Mutating a Minibinder Against a Mycobacterial DUF732 Protein

The target is a DUF732 domain-containing protein from Mycobacterium. Its binding site is a largely helical surface with adjoining loops, where hydrophobic side chains lie among polar and charged ones.

Target sequence: MFHFVTTIKGAAIALAVSGIAATALGNTASAHADESTYLSLVHSRDIAAPDPTLISLGYQVCADARAHTPKDNTVQTIDQQAQISDPIEAMFVYNAALINLCPGVQPGP

Starting binder, 69 residues: SLAEMLARVVREVQKIKDDDEKKEKFREFFRKHKSEEDLLSVVREAKPPLPGTKLALILLEAYMEVMEQ

Predicted starting complex, target first:
């Protein structure tokens, strides 16, 4: 994650002079992804994938679920890309992502 | 509401010392109310600031053991 600047307000990156900062960035806030809790849960399972990979997979869970991709297909992707040998751990990542990263999104069929 | 019931269970399990007993309390709740969609939303809504990652982990493990088995 390149922009340590983005960590200023989670969603608020207002850096640029006002000219640019006149953008409505800070208005996209709220009850959204909790990447910190998601990563904490996954780390407690001792899953070795790097944090950027885990975050990318978490949002892939969200996108797949919105697209009604079967849950098992997404779990398989997690298994392969996070190099998880136990499919229960991949399922853990799936559920942790739905709970923490995409409120309101229903799991895949 | 189920979210209020789960929040009460969360408060009760915080008084329990044994993590396996905490997990069993959560499993009892999920078994009793095993209606798919409601439970995921219930966990999201009842997900108060859990005191530390450990209780959140126990809750999610119990959910998976009941709902993903």
């Amino acid at each position: 994650m390149f922009h340590f600047v983005t960590t200023i307000k989670g969603a608020a990156i207002a850096l640029a002079v006002s000219g640019i900062a006149a953008t409505a960035l800070g208005n996209t806030a709220s009850a959204h992804a909790d990447e910190s809790t998601y990563l904490s849960l996954v780390h407690s399972r001792d899953i070795a994938a790097p944090d950027p990979t885990l975050i990318s997979l978490g949002y892939q869970v969200c996108a797949d679920a919105r697209a009604h991709t079967p849950k098992d297909n997404t779990v398989q992707t997690i298994d392969q890309q996070a190099q998880i040998s136990d499919p229960i751990e991949a399922m853990f990542v799936y559920n942790a992502a739905l709970i923490n990263l995409c409120p309101g999104v229903q799991p895949g069929p | 509401s189920l979210a209020e019931m789960l929040a009460r269970v969360v408060r009760e399990v915080q008084k329990i010392k044994d993590d396996d007993e905490k997990k069993e309390k959560f499993r009892e709740f999920f078994r009793k109310h095993k209606s798919e969609e409601d439970l995921l939303s219930v966990v999201r809504e009842a997900k108060p600031p859990l005191p530390g990652t450990k209780l959140a982990l126990i809750l999610l493990e119990a959910y998976m053991e009941v709902m993903e088995q």

All structures here are computed rather than measured, as is every verdict on whether a mutation strengthens binding, weakens it or leaves it alone.

At the start, Leu40, Val43 and Arg44 on the binder's third helix gather around target Ile99, while Leu57, Leu60 and Met64 on its fourth helix cover target Phe92. Binder Lys47, Glu61 and Glu68 form salt bridges with target Asp34, Arg45 and Lys71, respectively. Each variant is made from, and compared with, the best design so far, called the baseline. Mutations are always in the binder.

What does Glu37→Gly do in a binder loop? The calculation favors it, and it enters the baseline. Neither residue has a steady target contact. Elsewhere, binder Leu57 gains target Leu41 and Ser44, while binder Val43 loses target Ile99 and binder Arg44 loses its hydrogen bond to target Cys102. A more flexible loop may let the helices settle differently.

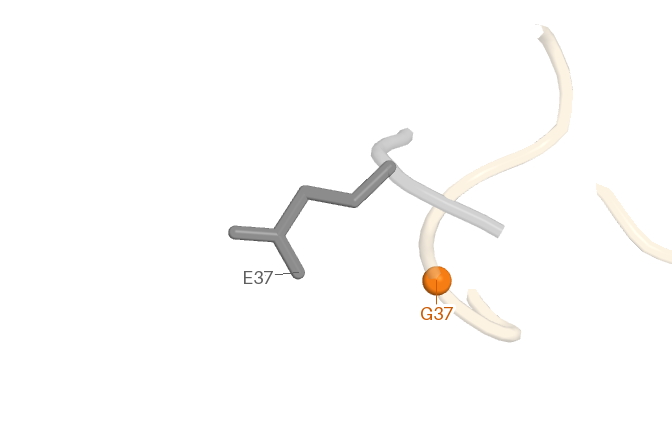
Glu37→Gly, with the old binder laid onto the new pose, the old side chain gray and the new residue orange; target residues, blue in close-ups, are too distant to appear. The close-ups each come from a single predicted structure, whose polar contacts are dashed; only those that persist from model to model count as bonds in the text.

How does Arg44→Met fare on the third helix? It is predicted to bind worse, so arginine stays. Arginine hydrogen-bonds to the backbone of target Leu98 and Val105 and rests against Ile99, whereas the variant cannot be placed reliably. Methionine is long but cannot donate those bonds, a likely reason for the loss.

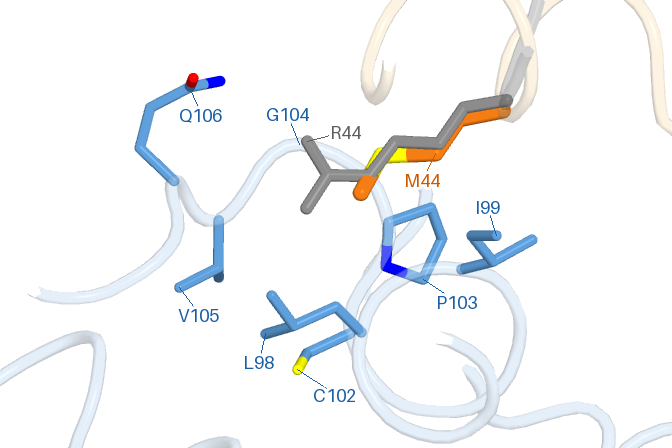
Arg44→Met beside target Leu98, Ile99 and Cys102 through Gln106.

Does Pro48→Ala, further along that helix, make a difference? Predicted binding is essentially unchanged, and the baseline keeps proline. Neither residue engages the target steadily, though binder Thr53 gains contact with target Thr37.

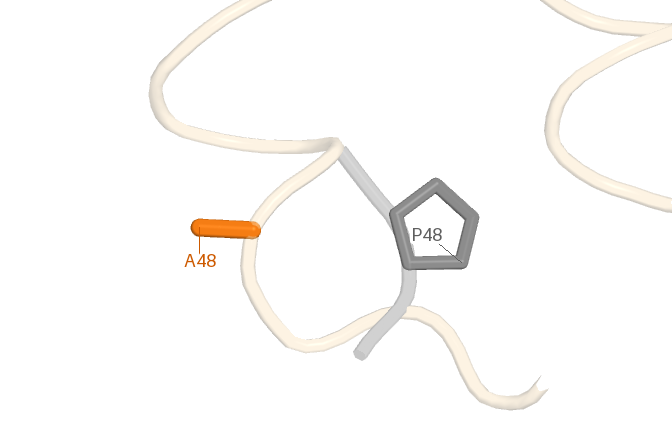
Pro48→Ala, with the old binder laid onto the new pose and no target residue near enough to draw.

What about Ala7→Lys in the first helix together with Leu57→Pro in the fourth? The pair is favored, and both carry forward. Position 7 has no steady contact either way, while proline keeps target Leu41 and Ser44 but gives up Phe92. Binder Asp38 gains a hydrogen bond to target Gln106, and binder Val43 and Arg44 recover the contacts lost earlier. The third helix may sit better, but neither mutation can be credited alone.

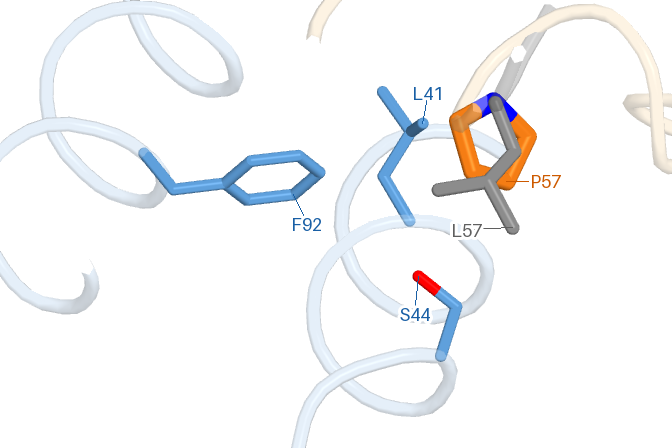
Leu57→Pro with target Leu41, Ser44 and Phe92.

What follows from Leu55→Val in the fourth helix? This variant is predicted to bind better and becomes the baseline. Neither side chain holds onto the target. Binder Lys47 loses its hydrogen bond to target Asn100, and binder Ala56 its packing against target Leu41, so the contacts do not explain the gain.

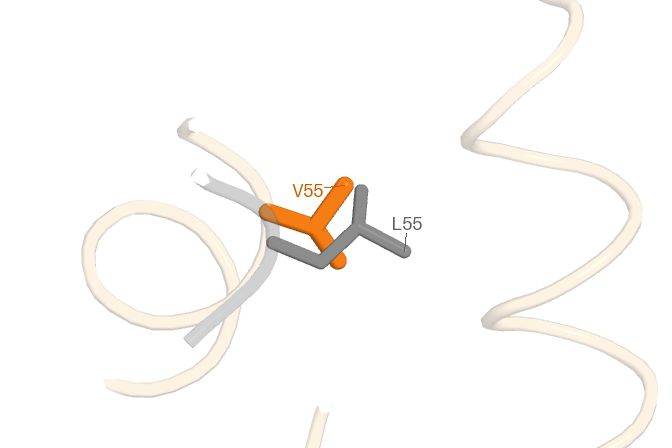
Leu55→Val, with no target residue close enough to show.

How is Tyr63→Arg received on the same helix? The calculation strongly disfavors it, and it is dropped. Tyrosine only grazes target Asn95, yet with arginine no dependable binding arrangement emerges. Perhaps the ring supports the binder's own fold.

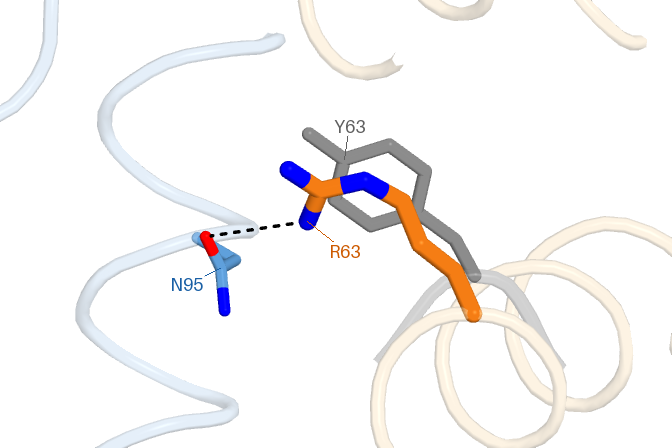
Tyr63→Arg near target Asn95.

And Glu68→Val, in the binder's tail? Predicted binding is worse, so glutamate remains. Both residues lie against target Met91, but only glutamate forms the salt bridge with target Lys71. Hydrophobic contact alone seems a poor substitute for that charge pair.

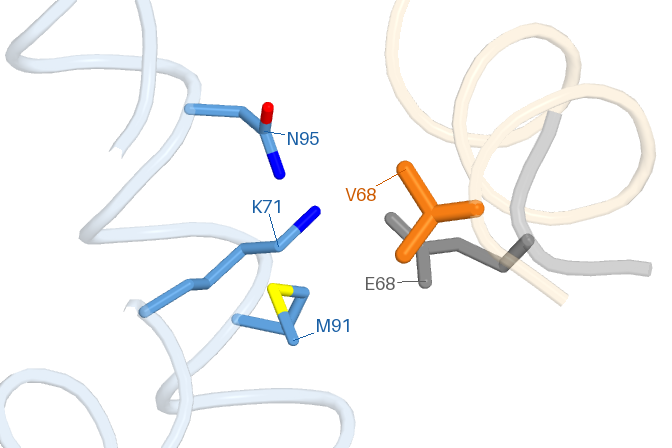
Glu68→Val with target Lys71, Met91 and Asn95.

What happens with Leu60→Phe, in the middle of the fourth helix? It is predicted to bind far worse and is discarded. Leucine fits against target Phe92, Asn95 and Ala96; phenylalanine loses Asn95 and reaches Leu41 and Ile99. Touching more of the target need not mean fitting it, and the rigid ring may be too bulky here.

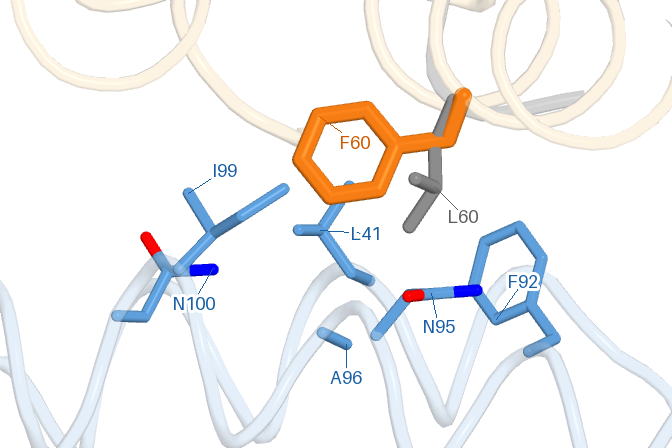
Leu60→Phe among target Leu41, Phe92, Asn95, Ala96 and Ile99.

Where does Met64→Ala, a turn further on, lead? It is disfavored, and methionine stays. The long side chain covers target Met91 and Phe92, which alanine merely brushes, so lost hydrophobic packing is a plausible cause. Among other shifts, binder Val43 loses target Ile99, and binder Glu61 approaches the similarly charged target Glu89.

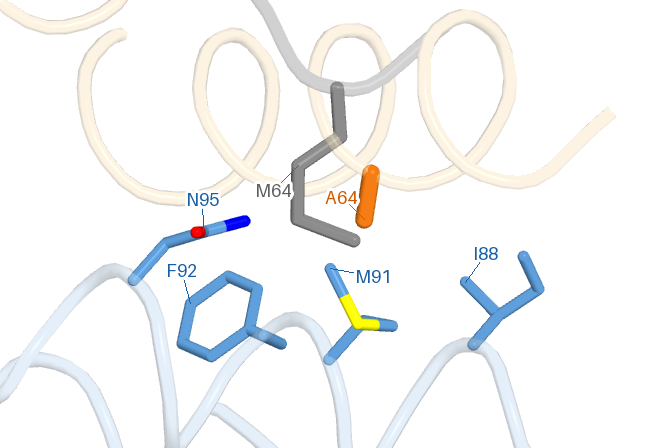
Met64→Ala with target Ile88, Met91, Phe92 and Asn95.

What does the calculation make of Glu61→Gln, also on the fourth helix? It predicts worse binding, leaving the baseline as it is. Glutamate lies against target Arg45 and forms a salt bridge with it, while glutamine offers only a hydrogen bond. Their similar sizes suggest that the charge matters.

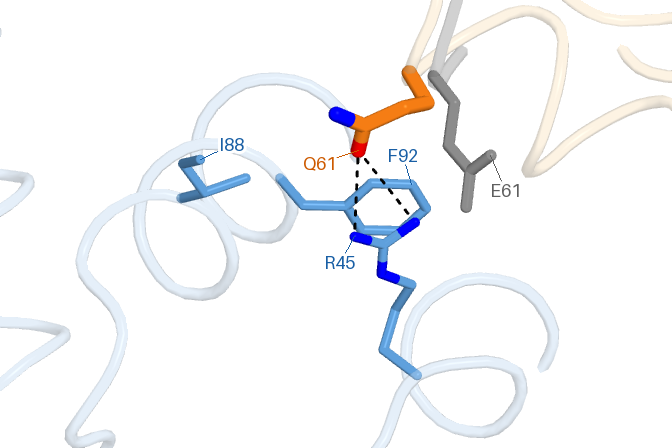
Glu61→Gln with target Arg45, Ile88 and Phe92.

Back on the third helix, what comes of Ser41→Leu? It is strongly disfavored and set aside. Serine lightly touches target Gln106, and leucine finds no steady partner. Binder Leu60 gains target Ile99, but binder Arg44 loses its hydrogen bond to the backbone of target Cys102. A larger residue may disturb the fit against this target loop.

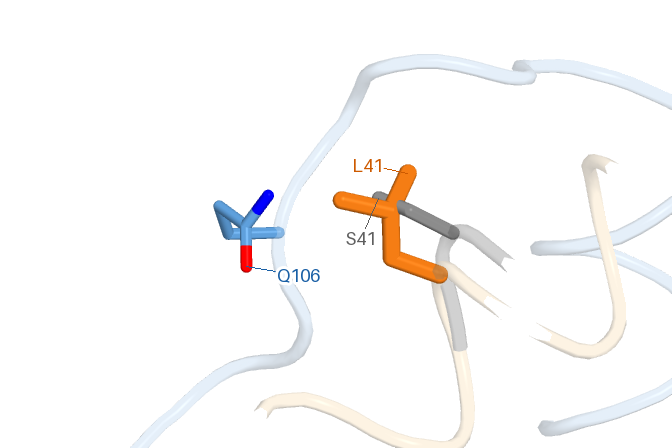
Ser41→Leu near target Gln106.

How do Ala56→Val and Tyr63→Ile perform together on the fourth helix? Predicted binding is far worse, and neither is kept. The original residues just skim target Leu41 and Asn95, respectively, and the variant's position on the target is uncertain. Both replacements branch close to the backbone, which may strain a helix, but their effects cannot be separated.

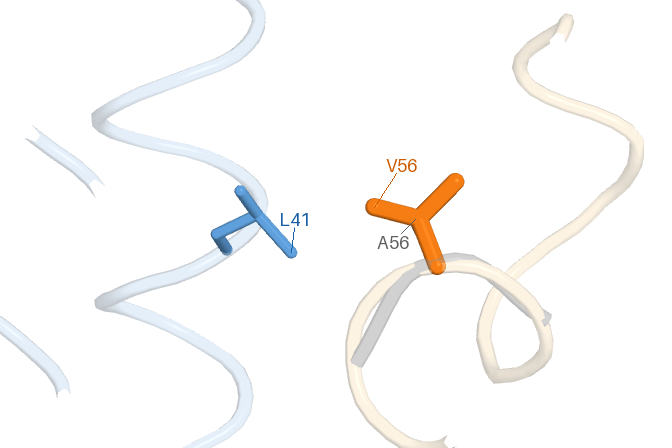
Ala56→Val near target Leu41, with the variant laid onto the earlier design's pose.

What of Ser41→Asn with Met64→His, one on each contacting helix? The calculation heavily disfavors the pair, and the baseline stands. Serine's light contact with target Gln106 and methionine's packing against target Met91 and Phe92 give way to a complex that cannot be modelled reliably. Either mutation could be responsible, since each position has already proved sensitive alone.

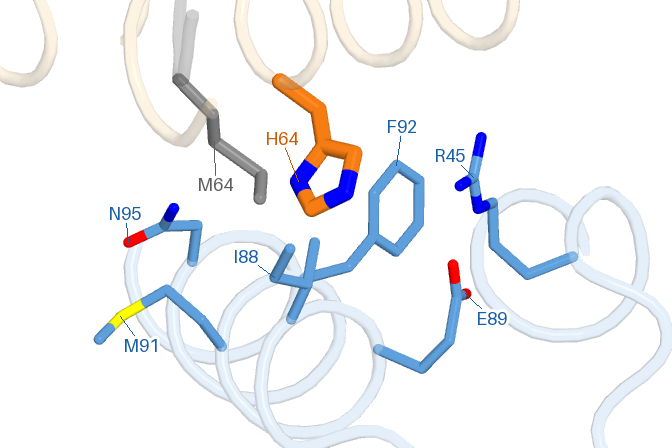
Met64→His with target residues including Met91, Phe92 and Asn95.

What is the effect of Pro51→Lys, in the loop between those helices? It is favored and joins the baseline. Neither residue contacts the target steadily, although binder Glu61 now leans on target Phe92. Removing proline's backbone constraint may help indirectly.

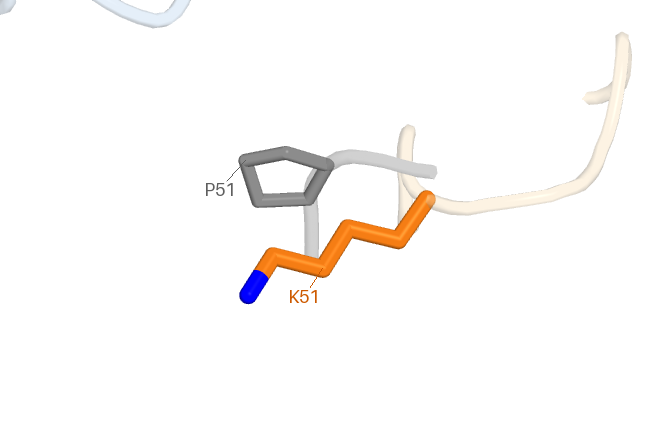
Pro51→Lys, with no target residue within drawing distance.

How does Pro48→Ala do on this baseline? It is now predicted to bind worse, so proline stays. Position 48 still has no steady contact, and binder Lys47 regains its hydrogen bond to target Asn100, which leaves the loss unexplained. A mutation that is neutral in one sequence need not be neutral in another.

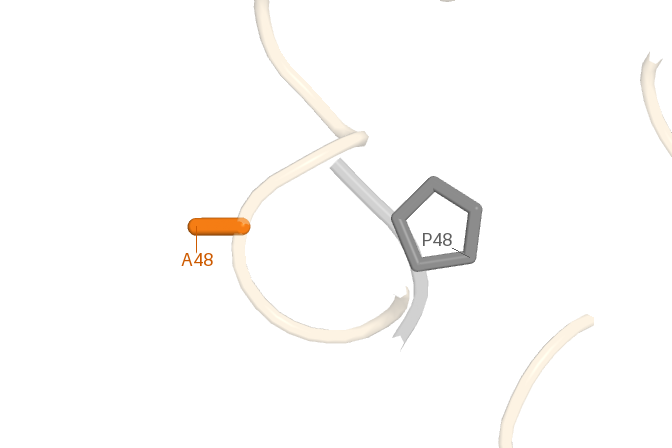
Pro48→Ala, with the old binder superimposed on the new pose and no target residue near enough to show.

What results from Lys47→Leu on the third helix? The calculation favors it, and it is kept. Lysine's salt bridge with target Asp34 is exchanged for leucine's contact with target Ile99. Binder Lys51 also gains target Thr37, and binder Leu60 gains target Leu41. Covering the hydrophobic patch appears to be worth more than this particular charge pair.

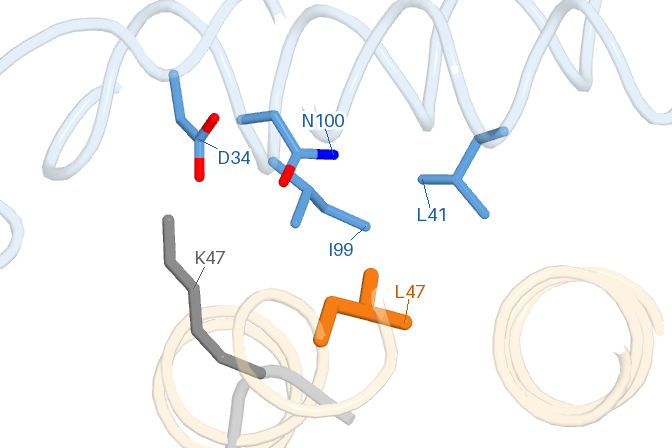
Lys47→Leu with target Asp34, Leu41, Ile99 and Asn100.

That variant is the best overall, carrying Ala7→Lys, Glu37→Gly, Lys47→Leu, Pro51→Lys, Leu55→Val and Leu57→Pro. It is predicted to bind far better than the starting design, and its interface is modelled with confidence.

Final sequence: SLAEMLKRVVREVQKIKDDDEKKEKFREFFRKHKSEGDLLSVVREALPPLKGTKVAPILLEAYMEVMEQ

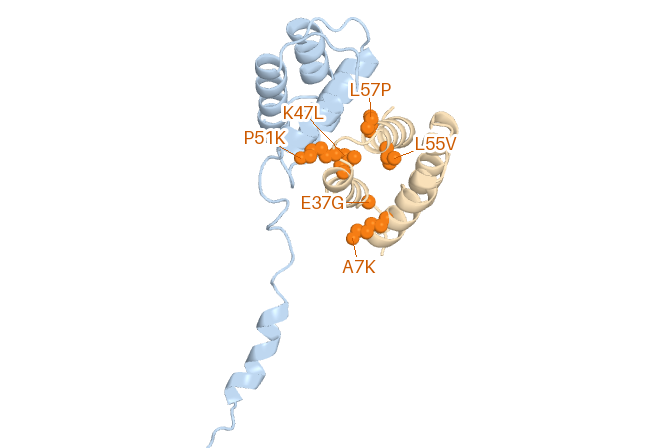
The whole final complex, with the target pale blue, the binder pale orange and side chains that differ from the start as orange spheres.

What, then, does this target want? The predictions favor aliphatic side chains at binder positions 40, 43 and 47 around target Ile99, with binder Pro57, Leu60 and Met64 covering the surface around target Leu41, Met91 and Phe92. They favor arginine at binder position 44, hydrogen-bonding to the backbone of target Leu98, Cys102 and Val105, and glutamates at 61 and 68, facing target Arg45 and Lys71. In the connecting loop, binder Lys51 and Gly52 hydrogen-bond to target Ser36 and Ser40. Binder Gly37 and Val55 are preferred even without steady contacts.

The predictions argue against removing the charges at binder positions 44, 61 and 68, putting phenylalanine at 60 or shortening 64 to alanine. They also favor keeping binder Ser41, Pro48 and Tyr63, where little or no target contact does not make a position safe to change.